User: The target is an anti-sigma factor antagonist from Phycisphaerae.

Target sequence: MSELRTSTEMVPSARVEGDALVLSVRGEIDLHNSPELRTEVLDLLNKQSPKRLILNLGQVPYMDSSAIAVLVESLQKVRKSGGRVLLTDLQPRVKSLLEIARLGSIFVICKDEAEALTK

Starting binder: GLEEFEELVRRFFEILKGFPKEEAKRIAEVFKDLAKELMERHGLSDEEKKEIEELFDKELRELQ

Predicted starting complex, target first:
Amino acid sequence: MSELRTSTEMVPSARVEGDALVLSVRGEIDLHNSPELRTEVLDLLNKQSPKRLILNLGQVPYMDSSAIAVLVESLQKVRKSGGRVLLTDLQPRVKSLLEIARLGSIFVICKDEAEALTK
Amino acid sequence: GLEEFEELVRRFFEILKGFPKEEAKRIAEVFKDLAKELMERHGLSDEEKKEIEELFDKELRELQ
């Protein structure tokens, strides 16, 4: 396990664990702040090229379509190296958004990081 | 504003070019539904919403 430095408050922690890049995300993600999240996530993906991008969304109470775009772009990036995106600790509102949008099939939904690390 | 939404749509469809065609179409339809809510929340006029929807439909046809 290797702790990484992050540049935005939206990603309070990042670490490498085996072939996984594990990020914690914090705050409501909307049109005005999603570019900062995008930049941080893509920079980390470029440096680490993980097989699993694990996003802990336990501190994310809200997401809109701009936030969804960041998740999808992250998936596209990780798939270039044969990897997957796993989402953990979903709060009810975000979980409902993903279910209504039928996006549960392109991401791996896990209860927590421990489960995501077993996949 | 309108320009921000146009950029969001165009960038999103560039991202979708990296996905298999059927998957990209499914994701695009989902994004269209979600973007409608975002446009409402940001107070776009009916004319502005129509412009974004037309851009979306054009980009979706190009995925076909």

All structures and effects here are model predictions, untested in the laboratory.

The first step is F31→Q in binder helix 2, where the phenylalanine rests against target S65. What happens?

Expert: Predicted binding is much stronger, and this becomes the working design. Q31 keeps that contact, reaches target I68 and hydrogen-bonds to the S65 backbone. The amide probably satisfies a polar group that the ring could only cover.

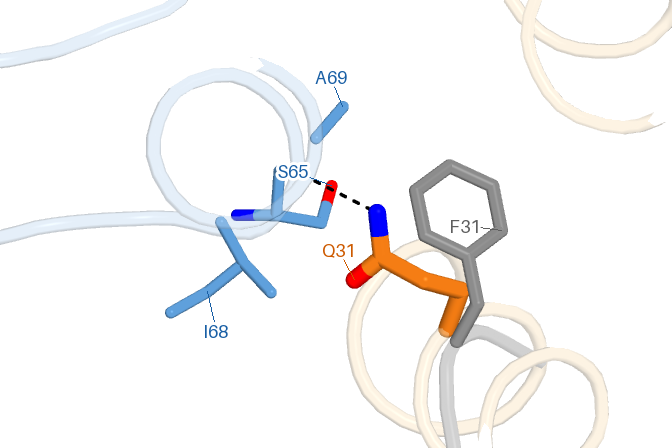
F31→Q beside target S65, I68 and A69, with the old side chain gray, the new one orange and target residues blue. In every panel, a dashed line is a polar contact in that particular model; only those that persist from model to model count as bonds in the text.

User: What about E4→D in helix 1? The glutamate lies against target L31.

Expert: Predicted affinity is essentially unchanged, so E4 stays. The shorter aspartate only grazes L31, suggesting that this contact contributes little.

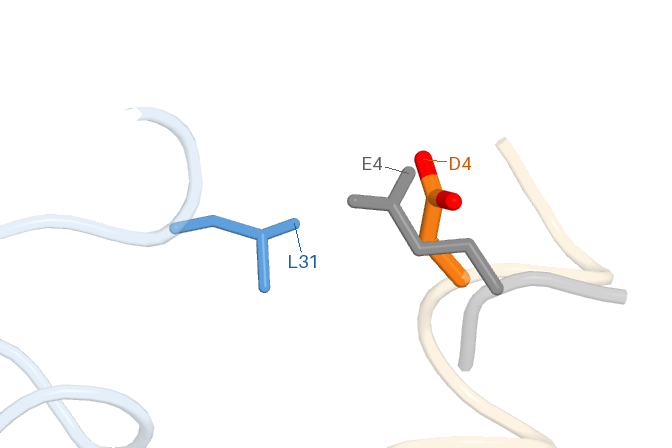
E4→D beside target L31.

User: Binder R11, in helix 1, sits near the similarly charged target R38. How does R11→Y fare?

Expert: It brings a predicted gain and is carried forward. Y11 packs against target R38, A69 and E73 and hydrogen-bonds to R38 and E73. Replacing charge repulsion with a ring that can also make polar contacts likely helps.

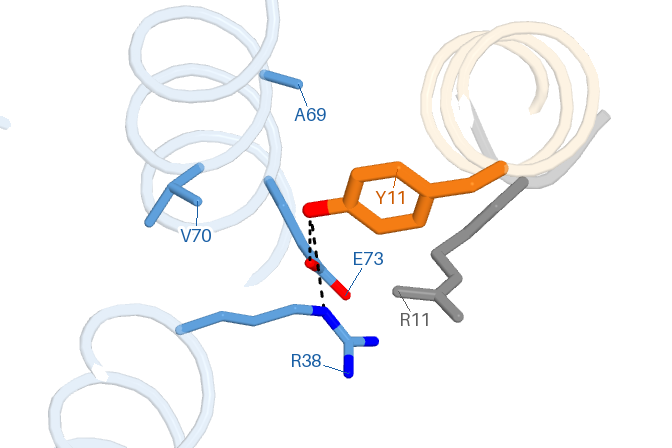
R11→Y with target R38, A69, V70 and E73.

User: And Y11→F, removing the hydroxyl that bonds to those two target residues?

Expert: The predicted loss is large, so tyrosine remains. F11 still touches R38 and E73, but loses the hydrogen bonds and the A69 contact. Since phenylalanine also avoids the repulsion, the hydroxyl appears central to tyrosine's advantage.

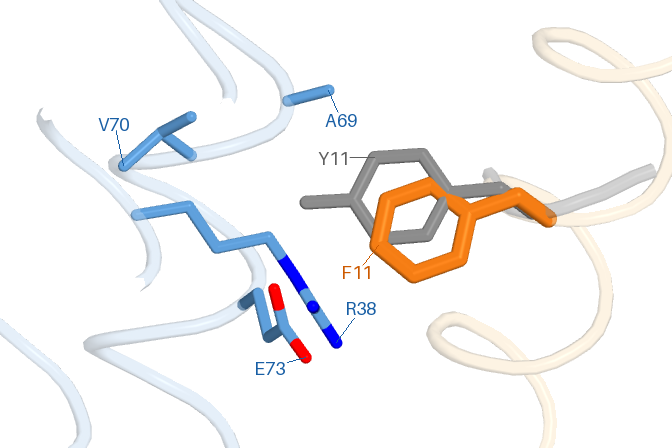
Y11→F with target R38, A69, V70 and E73.

User: Next is R26→F in helix 2, where the arginine now just brushes target S105.

Expert: Predicted affinity is higher, and F26 joins the working design. The ring lies against target R102 and L103, probably burying nonpolar surface that the arginine left exposed.

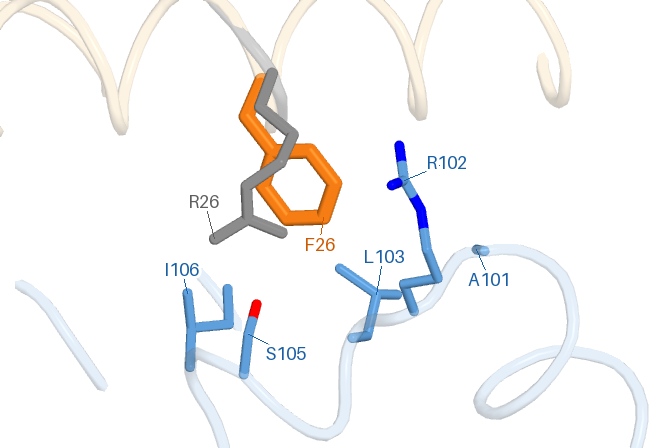
R26→F near target A101, R102, L103, S105 and I106.

User: Binder L38, in helix 2, contacts target D64. What does L38→D do?

Expert: It is predicted to strengthen binding and is kept. D38 hydrogen-bonds to both the side chain and backbone of target S65, which seems to outweigh the nearby negative charge of D64. Elsewhere, binder F12 gains contact with target V72, while Y11 and Q31 lose contact with target A69 and I68, respectively.

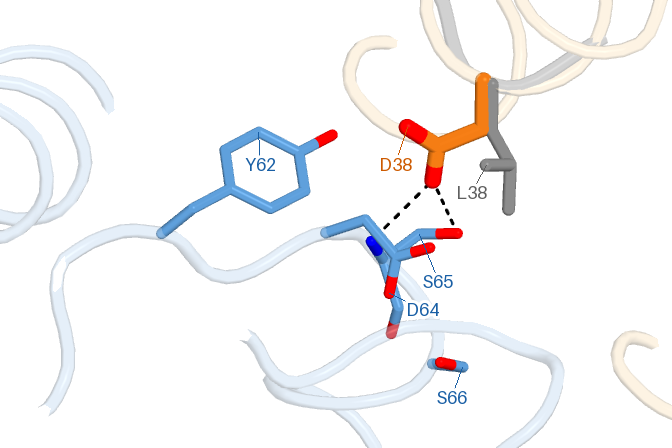
L38→D with target Y62, D64, S65 and S66.

User: What about F19→E/A35→S? Binder F19, in a loop, covers target V72, L75 and Q76, while A35 in helix 2 hardly reaches target S65.

Expert: Predicted binding is much weaker, and neither change is adopted. E19 forms a salt bridge with target R79 and still touches Q76, but leaves V72 and L75. S35 remains marginal. Uncovering that hydrophobic patch is the likelier cause, though the pair prevents firm attribution.

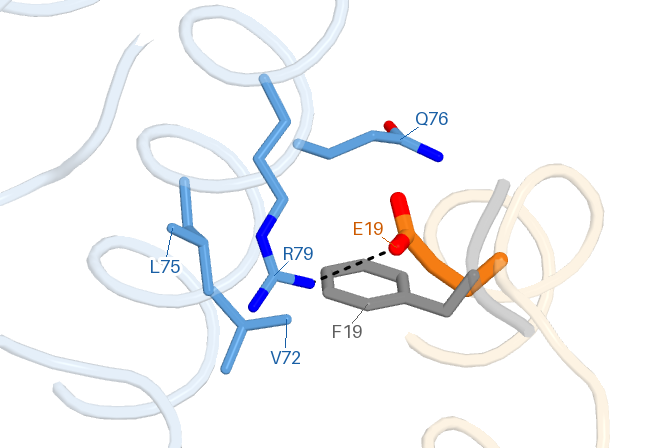
F19→E with target V72, L75, Q76 and R79.

User: Then L8→G/E23→Q? Binder L8, in helix 1, touches target S66. E23, in helix 2, forms a salt bridge with target R79 and contacts I106.

Expert: The pair gives a large predicted loss and is dropped. G8 has no lasting target contact, and Q23 keeps I106 but offers R79 a neutral hydrogen bond. Lost packing, glycine's poor fit in helices and the missing charge pair could each contribute.

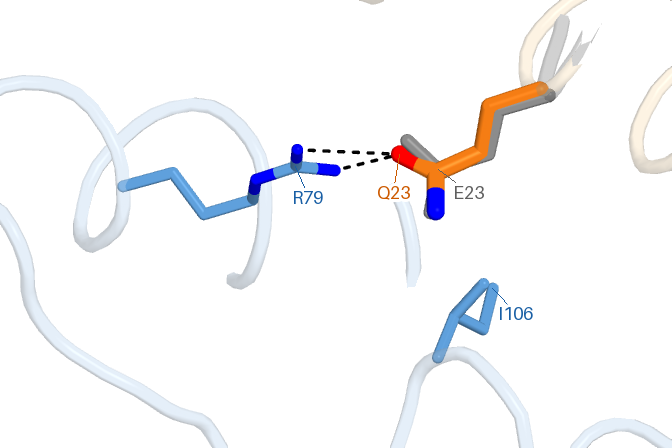
E23→Q with target R79 and I106.

User: How about I15→V/A35→S? Binder I15, in helix 1, touches target V72, E73 and Q76, with a backbone hydrogen bond to Q76. A35 skims target S65.

Expert: Predicted affinity holds about level, so the working design stands. V15 loses the Q76 packing but keeps the rest, and S35 adds little contact. Binder Y11 regains target A69 while losing its bond to target R38. Serine's apparent harmlessness here casts further suspicion on F19→E in the earlier pair.

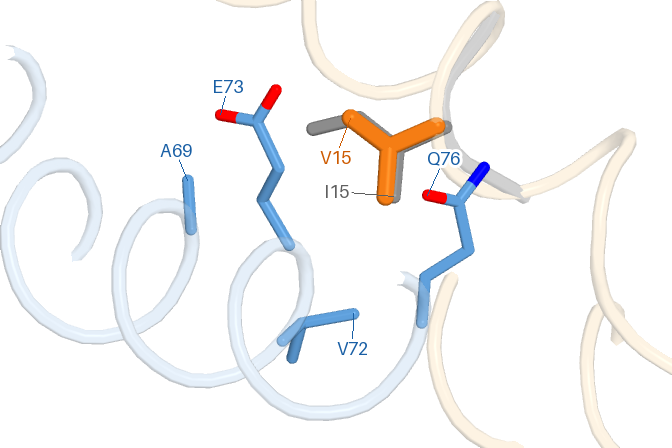
I15→V with target A69, V72, E73 and Q76.

User: Binder K58, in helix 3, makes no persistent target contact. Does K58→R matter?

Expert: There is no appreciable predicted effect, and K58 stays. Arginine preserves the charge and likewise stays clear of the target.

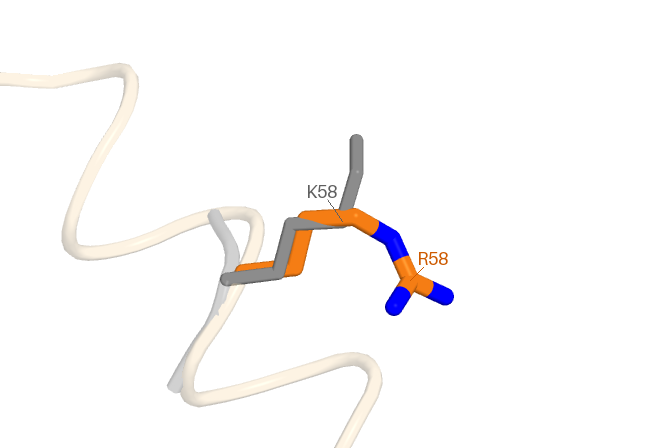
K58→R, with no target residue close enough to be drawn.

User: What does I15→N do, given the isoleucine's contacts with target V72, E73 and Q76?

Expert: Predicted binding is about the same, and the change is not kept. N15 retains only E73, and binder Y11 again trades its target R38 bond for A69 packing. The position seems tolerant, although the contacts do not explain why losing so much costs so little.

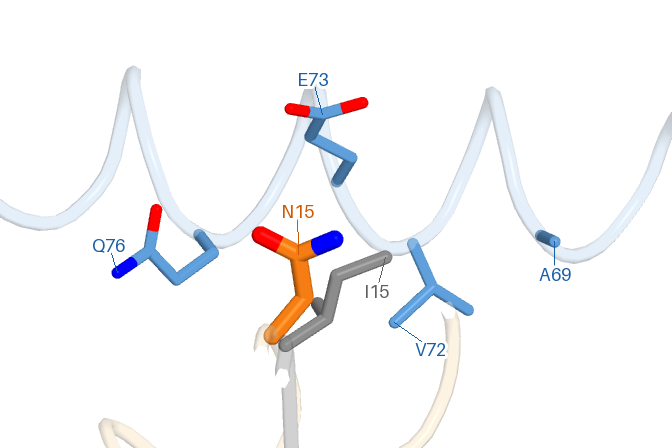
I15→N with target A69, V72, E73 and Q76.

User: Binder R41, in helix 2, hydrogen-bonds to target Y62 and lies near the positive R93. What about R41→I?

Expert: Predicted affinity barely moves, so R41 remains. I41 has no such bond and scarcely meets Y62. Relief from repulsion may offset the loss, or neither interaction may matter much.

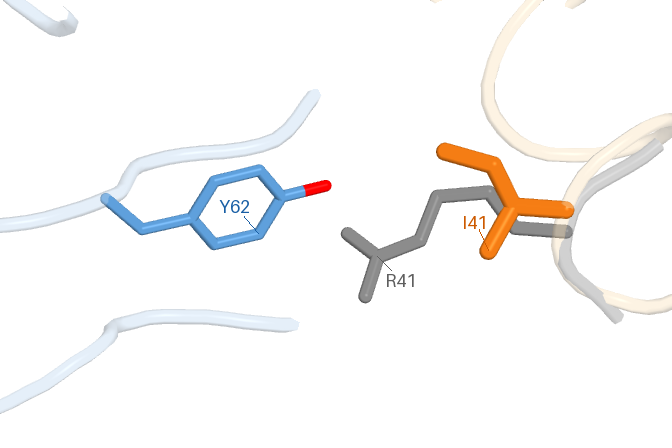
R41→I beside target Y62.

User: Next is I15→V/A35→M. Binder I15 still contacts target V72, E73 and Q76, and A35 is at the edge of target S65.

Expert: This pair is predicted to strengthen binding, and both changes enter the working design. V15 keeps V72 and E73 but leaves Q76. Binder Y11 now packs on target A69 and bonds to its backbone instead of target R38, while binder F12 loses V72. The same valine paired with S35 gave no gain, which points to methionine. Yet M35 hardly touches S65, so its direct contacts offer no explanation.

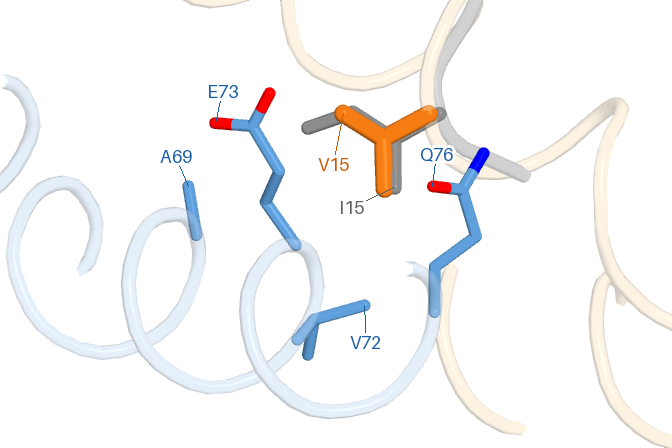
I15→V with target A69, V72, E73 and Q76.

User: And F5→Y in helix 1, where the ring leans on target L31?

Expert: The prediction is much the same, so F5 stays. Tyrosine preserves the L31 contact, and its hydroxyl finds no target partner.

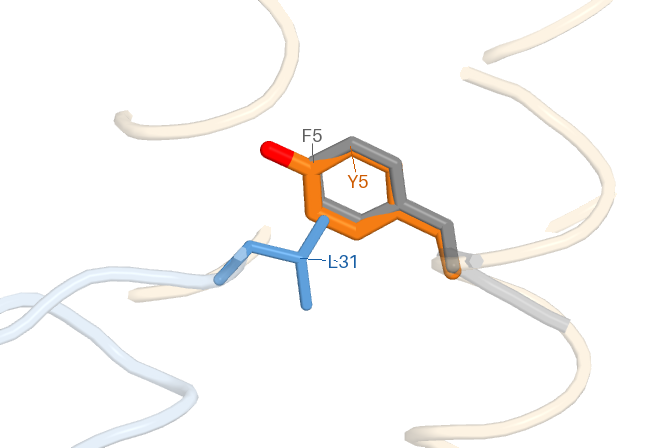
F5→Y beside target L31.

User: What about V15→T/D38→W? Binder V15 touches target V72 and E73, while D38 sits against target D64 and hydrogen-bonds to S65.

Expert: Predicted affinity is far lower, and the pair is discarded. T15 keeps valine's contacts. W38 packs against target L31 and D64 and bonds to D64, but the S65 bonds disappear. Binder F5 also loses L31, and binder L34 loses S65. The bulky tryptophan is the likelier culprit, though it is not isolated here.

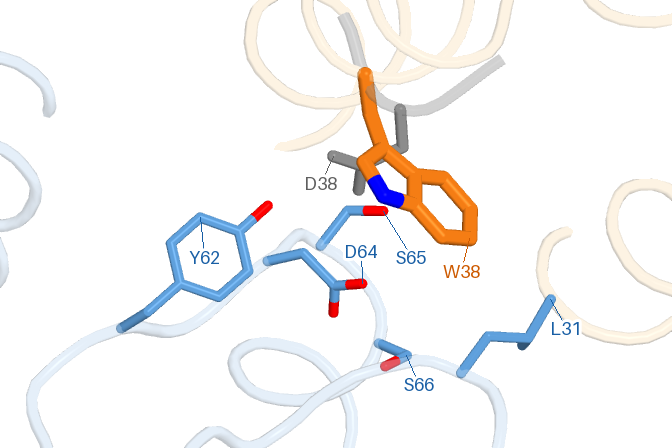
D38→W with target L31, Y62, D64, S65 and S66.

User: How does E23→F/H42→F fare? Binder E23 pairs with target R79 and touches I106, while H42 in helix 2 only brushes target L31.

Expert: Predicted binding is weaker, so both original residues stay. F23 keeps I106 without the salt bridge, F42 packs against target L31 and H32, and binder L34 loses target L97. Both pairs that remove the R79 salt bridge fare worse, hinting at its value without isolating it.

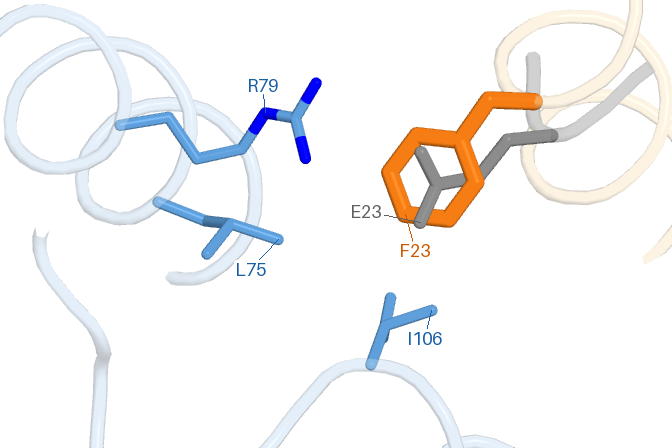
E23→F with target L75, R79 and I106.

User: Binder I27, in helix 2, spans target V72 and I106. What follows from I27→V?

Expert: There is neither a clear predicted gain nor a loss, and I27 remains. Valine keeps V72 but no longer reaches I106, so a slightly smaller hydrophobic side chain seems sufficient.

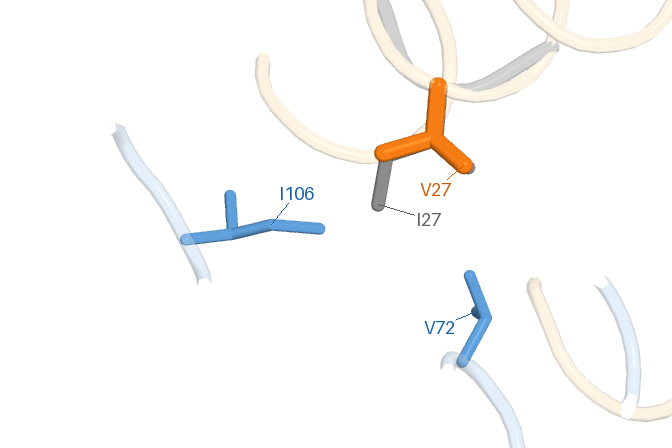
I27→V with target V72 and I106.

User: And R41→L, where the arginine lies against target Y62 and hydrogen-bonds to it?

Expert: Predicted affinity is similar, leaving R41 in place. Like isoleucine, leucine only grazes Y62, again suggesting that the arginine's bond is dispensable.

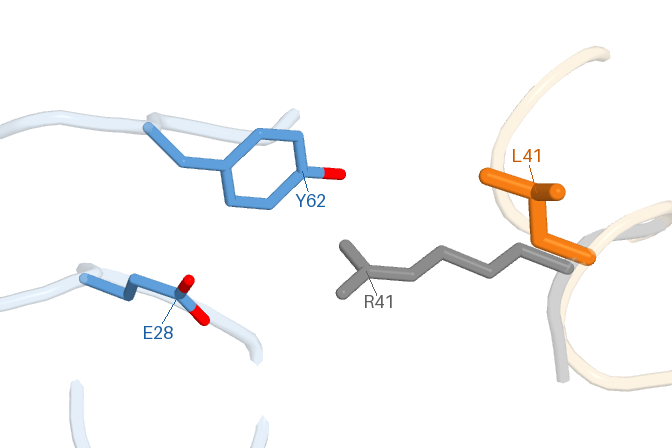
R41→L near target E28 and Y62.

User: What about D38→K? The binder's aspartate bonds to target S65 beside the negative D64.

Expert: The predicted loss is large, so D38 stays. K38 forms a salt bridge with D64 and touches target L31, but lacks the S65 hydrogen bonds. Leucine and tryptophan lack them too, suggesting that a short acceptor for S65 matters more here than complementing D64's charge.

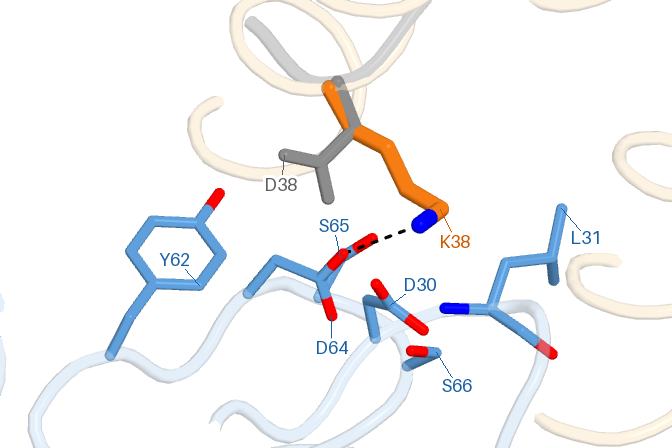
D38→K with target D30, L31, Y62, D64, S65 and S66.

User: Which design is best overall, and what does this target want?

Expert: The working design carrying R11→Y/I15→V/R26→F/F31→Q/A35→M/L38→D is best, with much stronger predicted binding than the start and a confidently modelled interface.

Final binder: GLEEFEELVRYFFEVLKGFPKEEAKFIAEVQKDLMKEDMERHGLSDEEKKEIEELFDKELRELQ

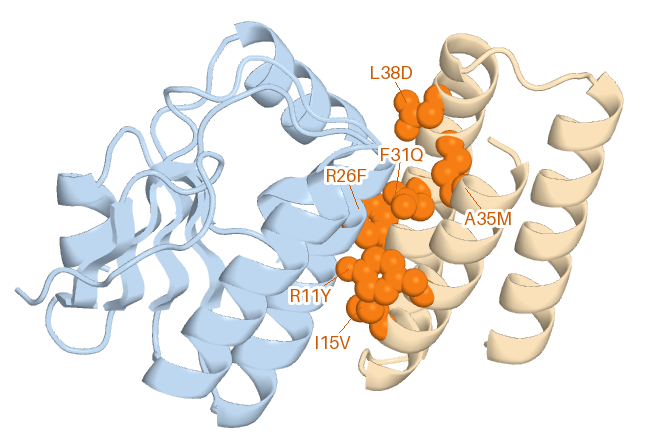
The final complex, with the target pale blue, the binder pale orange and side chains that differ from the start as orange spheres.

The predictions favor well-placed hydrogen bonds alongside hydrophobic packing. Binder Q31 and D38 supply polar partners for target S65, and binder Y11 needs its hydroxyl near target A69 and E73. An aromatic ring at binder position 26 suits target R102. Paired changes more tentatively support F19 over target V72 and L75, E23 opposite R79, L8 against S66 and methionine at 35. Binder F12, V30 and L34 add nonpolar packing but are never varied.

Binder positions 4, 5, 15, 27, 41 and 58 tolerate the replacements tried. The predictions argue against removing the hydroxyl at 11 or placing lysine at 38, and less certainly against tryptophan at 38, glutamate at 19, glycine at 8 or losing the acid at 23.